Changing a minibinder for a Crp/Fnr family transcriptional regulator

The target, a Crp/Fnr family transcriptional regulator (possibly one domain of it) from a Gammaproteobacteria bacterium: MSVNNSNKLKSSADLVELYEAMDDERKRSLCDFSDFLYAKADPISKEIPVPEDIVRPETETVVGAVKRLKTKYHMVESMSVFSAASALMTDHMVKGRDVIEVIDEMEVLFDDAYDELVQENK

The starting binder, 88 residues long: MSEEKRRWLKRRLDELVREYEGRLPFSREEAREIRRELSRIMRQIGVSPEKEREIRETYDALAELQPEGEPSSRSLRQIVKVLKELIE

The site is a helical surface where the target's nonpolar Val63, Val66, Met79, Phe82, Met89, Met93 and Val94 mix with its polar Lys70, Ser78, Ser86, Thr90 and His92. The binder meets it with helix 3, helix 4 and the loop between them. Every structure and outcome here is computed, and none is measured in a laboratory.

Trial 1. What happens when the starting binder takes V17A in helix 1 and E64M in helix 3?

Prediction: Binding is essentially unchanged. Neither valine nor alanine at binder position 17 keeps hold of the target. Glu64 lies against target Lys70, and Met64 also reaches Lys67, with no evident benefit. Neither change is kept.

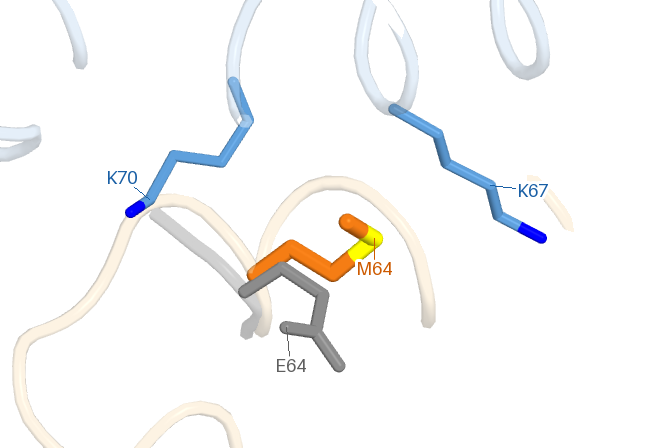
E64M beside target Lys67 and Lys70, with the old side chain gray, the new one orange and target residues blue. Only one of the repeated predictions is pictured each time, with dashes for its possible hydrogen bonds; the description keeps to bonds found in a majority of the models.

Trial 2. What does R74E, a charge reversal in helix 4, do?

Prediction: It leaves binding about the same and is dropped. Arg74 rests on target Met79, whereas Glu74 rests on target Phe82. Both partners are nonpolar, which may be why the sign of the charge matters little.

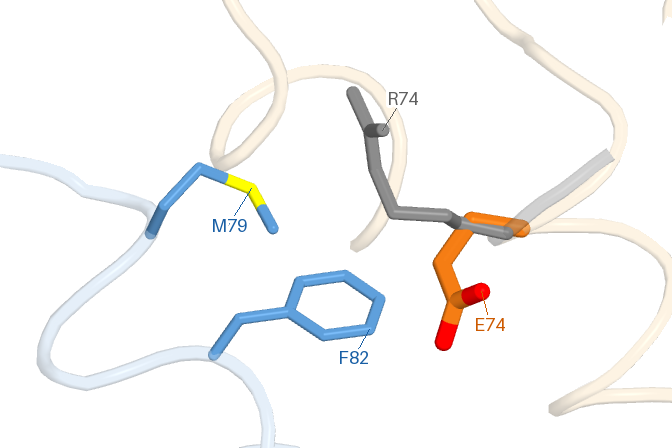
R74E with target Met79 and Phe82.

Trial 3. How does Q66S, in the loop, affect binding?

Prediction: Binding is greatly improved. Gln66 only grazes target Met79 and Phe82, while Ser66 settles against Phe82. The binder's Leu62 gains target Met89, and its Leu65 backbone forms a hydrogen bond to target Ser78. The smaller side chain probably lets the end of helix 3 seat more snugly. This becomes the best design so far.

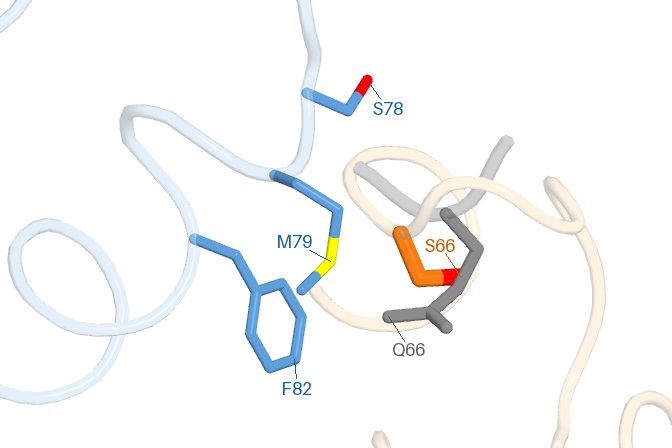
Q66S with target Ser78, Met79 and Phe82.

Trial 4. With Ser66 in place, what comes of E64M alone?

Prediction: There is no clear change in binding. Glu64 skims target Lys67 and Lys70, and Met64 lies against both and target Val66. The binder's Ile55 also gains target Met93, and its Leu65 gains Val66. Methionine suits the carbon stems of lysines, but giving up a negative charge near them may offset that. The change is set aside.

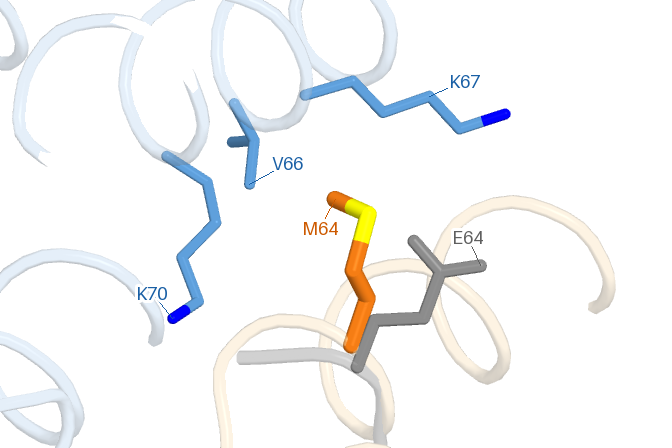
E64M with target Val66, Lys67 and Lys70.

Trial 5. What follows from L65V, at the end of helix 3?

Prediction: Binding is reduced, so Leu65 stays. Valine still meets target Phe82, but the backbone hydrogen bond to target Ser78 disappears. Although binder Glu64 gains target Lys67, binder Leu62 loses Phe82 and binder Val82 loses target Met93. Valine is shorter and less comfortable in a helix, and either trait could disturb the fit.

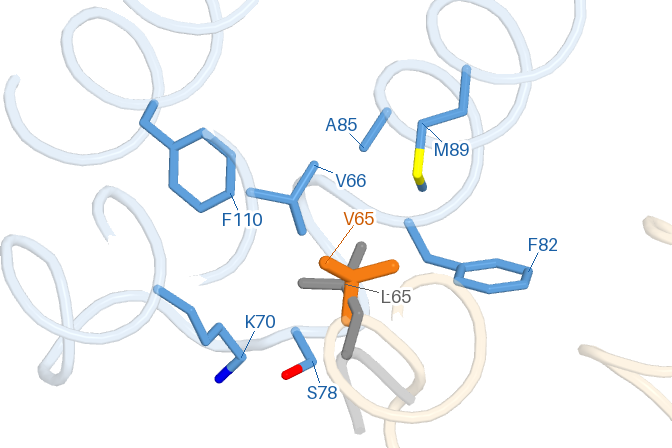
L65V with target Val66, Lys70, Ser78, Phe82, Ala85, Met89 and Phe110.

Trial 6. How does the design respond to L62Q in helix 3?

Prediction: Binding is roughly unchanged. Leu62 touches target Phe82, Ser86 and Met89, and glutamine keeps Ser86 and Met89. The hydrogen bond from binder Glu54 to target His92 also goes. This partly polar patch appears to tolerate an amide, but the change is not kept.

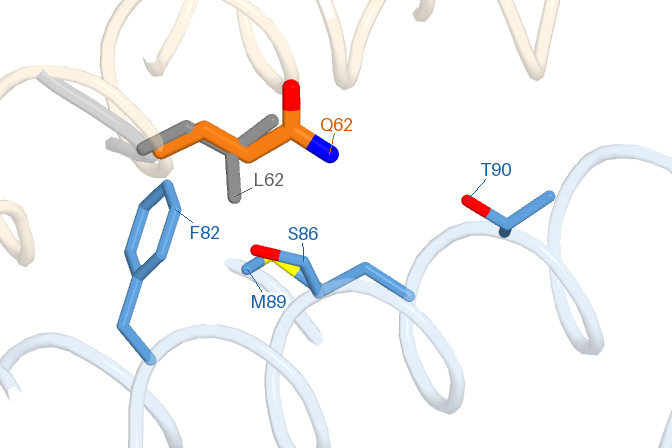
L62Q with target Phe82, Ser86, Met89 and Thr90.

Trial 7. What about L62M at the same position?

Prediction: This time binding is improved, and Met62 joins the best design so far. Like glutamine, it keeps target Ser86 and Met89 and gives up Phe82. The Glu54 bond to target His92 is again lost, as is binder Val82's contact with target Met93. The contacts do not explain the gain, though a flexible, nonpolar chain may fit best here.

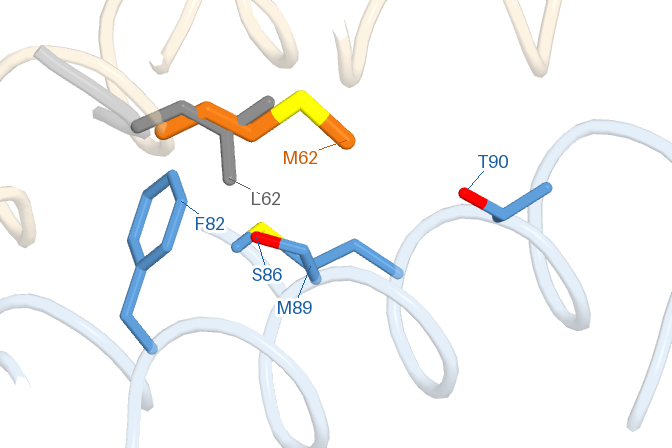
L62M with target Phe82, Ser86, Met89 and Thr90.

Trial 8. What is the effect of E54R in helix 3?

Prediction: Binding is sharply reduced, and Glu54 is retained. Glutamate lies against target Met93, but arginine only brushes Met93 and Val94, and the binder moves on the target. Its Lys51 loses a hydrogen bond to the Met93 backbone, while its Ala61 and Met62 leave target Val63 and Met89. New contacts with target Val94, Thr90 and Lys70 do not compensate. Glutamate may help hold Lys51, a helical turn away, in position.

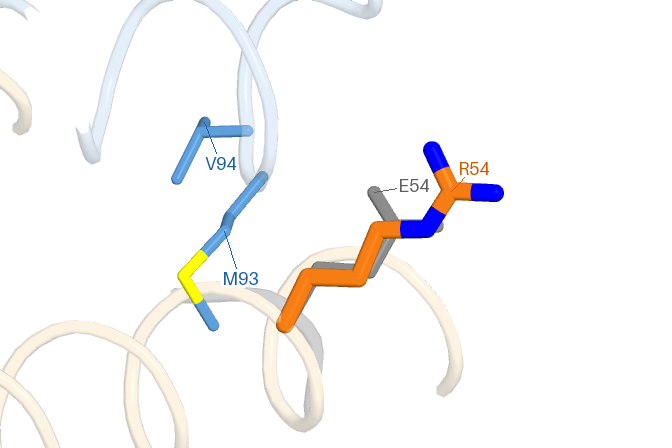
E54R with target Met93 and Val94, the old binder laid onto the new pose.

Trial 9. Where does L65A leave the design?

Prediction: With binding reduced, so the change is discarded. Leu65 nestles against target Val66 and Phe82, with its backbone bonded to target Ser78. Alanine loses that bond and only faintly reaches Val66, Lys70 and Phe82, though binder Ala61 picks up Val66. As with valine, the side chain seems too short for this nonpolar space.

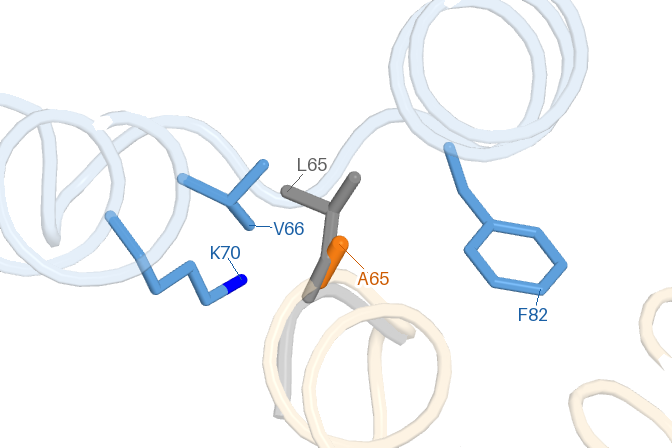
L65A with target Val66, Lys70 and Phe82, the old binder laid onto the new pose.

Trial 10. What do K51L and E57D, both in helix 3, do together?

Prediction: Binding stays about level, and neither is kept. Lys51 touches target Met93 and hydrogen-bonds to its backbone. Leucine cannot make that bond and hardly reaches Met93, which binder Glu54 also loses. Both acids at binder position 57 merely graze target Val63. The Lys51 bond therefore looks dispensable, and its loss alone is unlikely to explain trial 8.

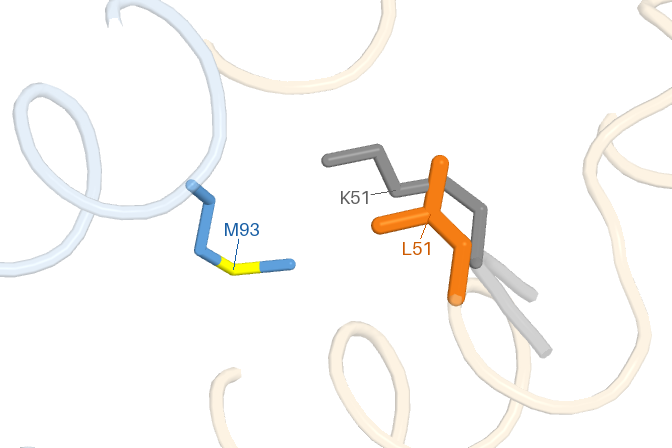
K51L with target Met93.

Trial 11. How does E64M fare alongside V82L in helix 4?

Prediction: The pair improves binding, and both enter the best design so far. Met64 covers target Val66, Lys67 and Lys70, where glutamate only skimmed the lysines. Binder Val82 touches target Thr90, and the longer leucine extends to Met93 and Val94. The gain comes despite binder Glu85 nearing the like-charged target Asp91. Since E64M was neutral earlier, leucine's nonpolar reach is the likelier cause, but V82L is not tested alone.

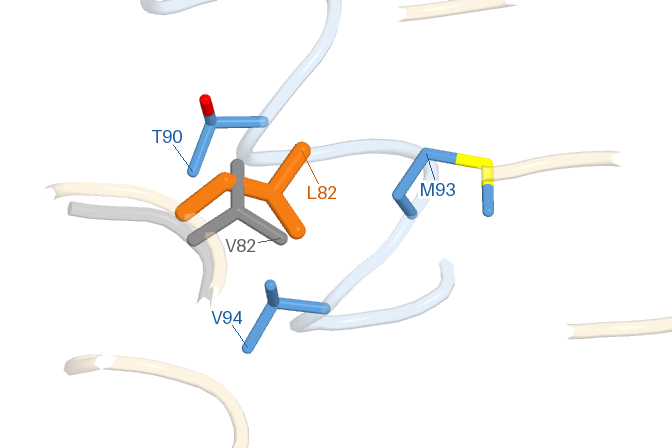
V82L with target Thr90, Met93 and Val94.

Trial 12. What happens with L65Y?

Prediction: A large reduction in binding follows, and leucine stays. Tyrosine preserves leucine's contacts with target Val66, Phe82 and Phe110 and the backbone bond to Ser78, and adds side-chain contact with Lys70, Ser78 and Val81. Binder Met64, however, loses target Val66. The ring may crowd the space, and its hydroxyl may be costly to bury.

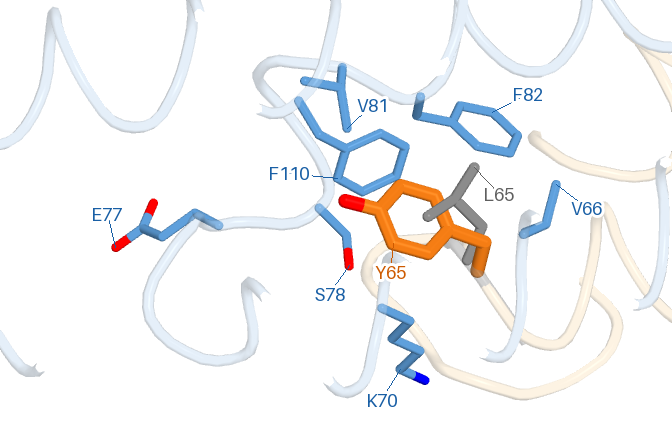
L65Y with target Val66, Lys70, Glu77, Ser78, Val81, Phe82 and Phe110.

Trial 13. How does L82F play out?

Prediction: Binding is strongly reduced, so Leu82 remains. The ring meets the same target Thr90, Met93 and Val94 as leucine. Yet the binder's Lys51 and Thr58 lose target Met93, and its Met62 loses target Met89, which Ala61 now touches. The bulkier side chain plausibly pushes helix 3 out of its seat.

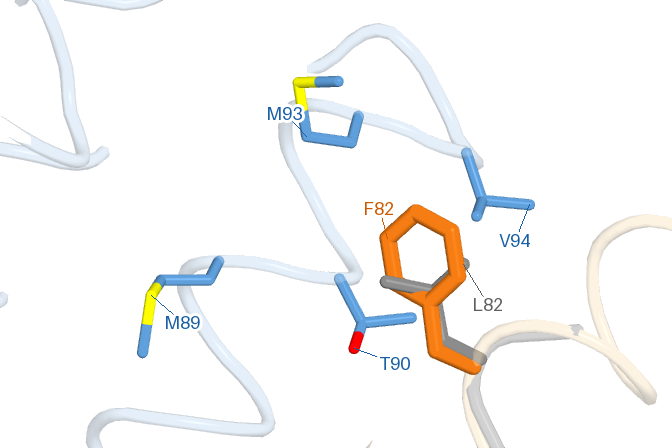
L82F with target Met89, Thr90, Met93 and Val94, the old binder laid onto the new pose.

Trial 14. What does M64N do?

Prediction: Binding is effectively unchanged, and Met64 is kept. Methionine's contacts with target Val66, Lys67 and Lys70 give way to a hydrogen bond from the Asn64 backbone to Lys70. With glutamate, methionine and asparagine all faring similarly, this position seems permissive.

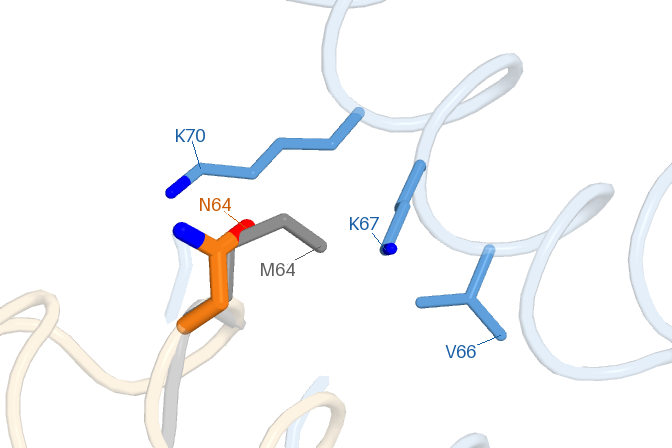
M64N with target Val66, Lys67 and Lys70.

Trial 15. What results from E54A?

Prediction: Binding is greatly reduced, and the change is dropped. Alanine touches target Val94 in place of Met93. Binder Lys51 loses all contact with Met93, and binder Ala61 leaves target Val63. As with arginine, binder Ile55 gains Val94 and the backbone at position 64 bonds to target Lys70. Since small and large replacements cause similar rearrangements, the likely problem is the loss of glutamate itself.

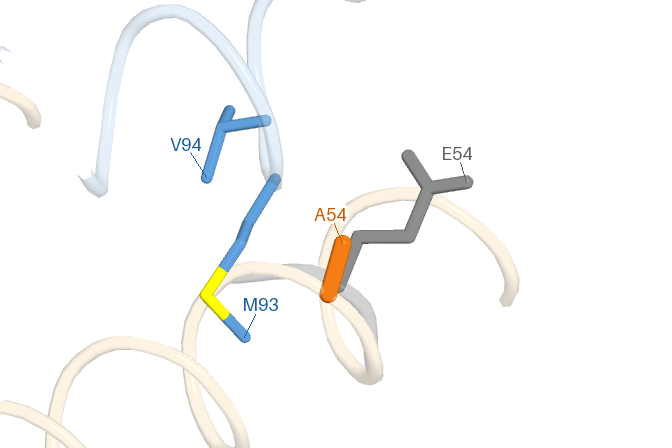
E54A with target Met93 and Val94, the old binder laid onto the new pose.

Trial 16. What does E57D do by itself?

Prediction: It leaves binding practically unchanged and is not adopted. Both acids sit at the fringe of target Val63, so shortening the side chain while keeping its charge probably disturbs little.

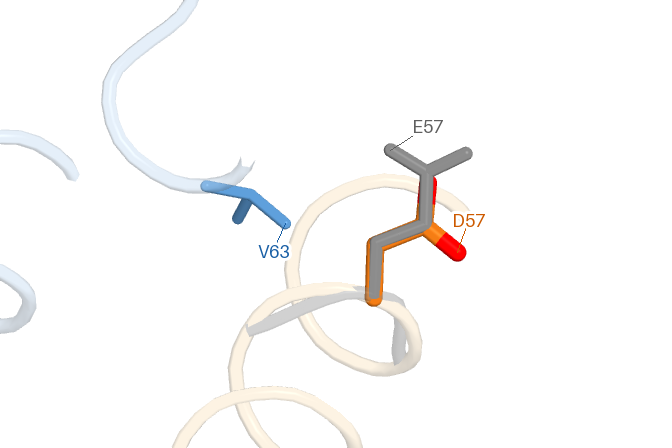
E57D with target Val63.

Trial 17. What if M64E and S66Q restore the starting residues at those positions?

Prediction: Binding is reduced, and neither is kept. Glu64 trades methionine's side-chain contacts for a backbone bond to target Lys70, while Gln66 still meets target Phe82. Binder Leu65 now touches target Ser78 without the hydrogen bond and loses target Phe110. Binder Pro67 leaves Ser78, and Ala61 gains target Met89. The changes come together, but trials 3 and 4 suggest that the glutamine matters more.

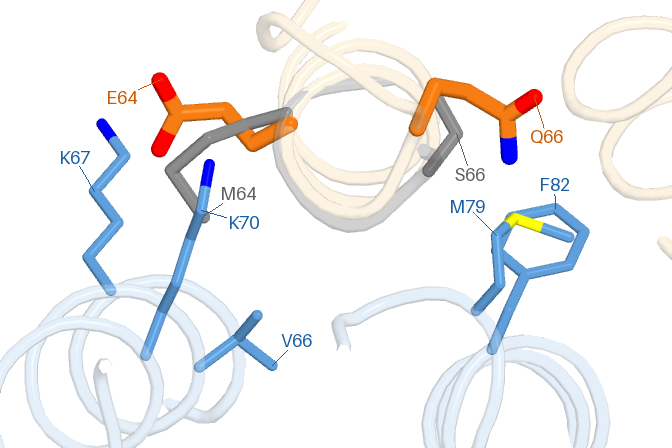
M64E and S66Q with target Val66, Lys67, Lys70, Met79 and Phe82.

Trial 18. How does L65F compare with the best design so far?

Prediction: Binding is reduced, so Leu65 stands. Phenylalanine keeps target Val66, Phe82, Phe110 and the Ser78 bond, and also reaches Lys70, Val81 and Ala85. Binder Met64 loses target Val66, and binder Pro67 loses Ser78. The penalty is milder than tyrosine's, consistent with an oversized ring that a hydroxyl makes worse.

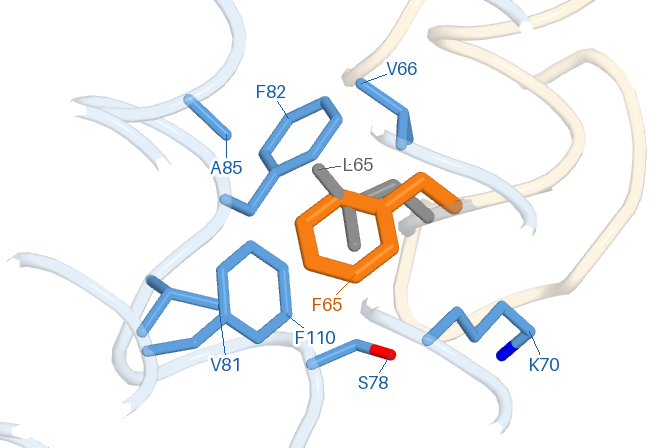
L65F with target Val66, Lys70, Ser78, Val81, Phe82, Ala85 and Phe110.

The best design overall comes from trial 11 and carries L62M, E64M, Q66S and V82L. Its interface is modelled with confidence, and its predicted binding is greatly improved over the start.

Its sequence: MSEEKRRWLKRRLDELVREYEGRLPFSREEAREIRRELSRIMRQIGVSPEKEREIRETYDAMAMLSPEGEPSSRSLRQIVKLLKELIE

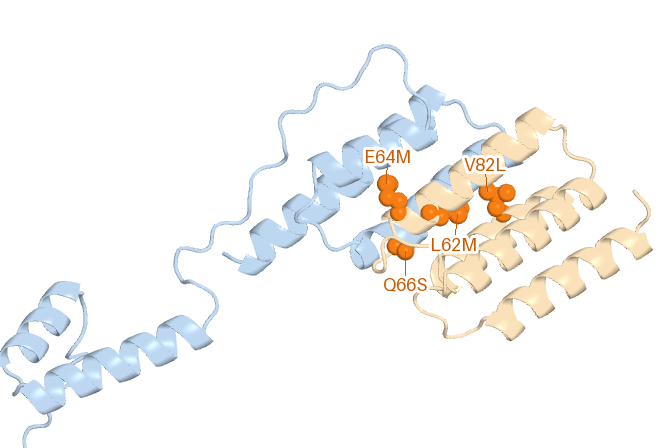
The final complex, with the target pale blue, the binder pale orange and side chains that differ from the start as orange spheres.

For this target, the predictions favor medium-sized nonpolar side chains at the main contact points. Binder position 65 does best with leucine against target Val66, Phe82 and Phe110, its backbone bonded to target Ser78. A small serine at binder position 66 appears to support that fit. Methionine is preferred at binder position 62, over target Ser86 and Met89, and the best design has leucine at position 82, across target Thr90, Met93 and Val94. Binder position 54, beside target Met93, favors glutamate.

Binder positions 51, 57, 64 and 74 tolerate the replacements tried. The predictions argue against aromatic rings at 65 or 82, shorter side chains at 65, glutamine at 66, and arginine or alanine at 54. Touching more of the target is not enough: the favored side chains fit while leaving their neighbors well seated.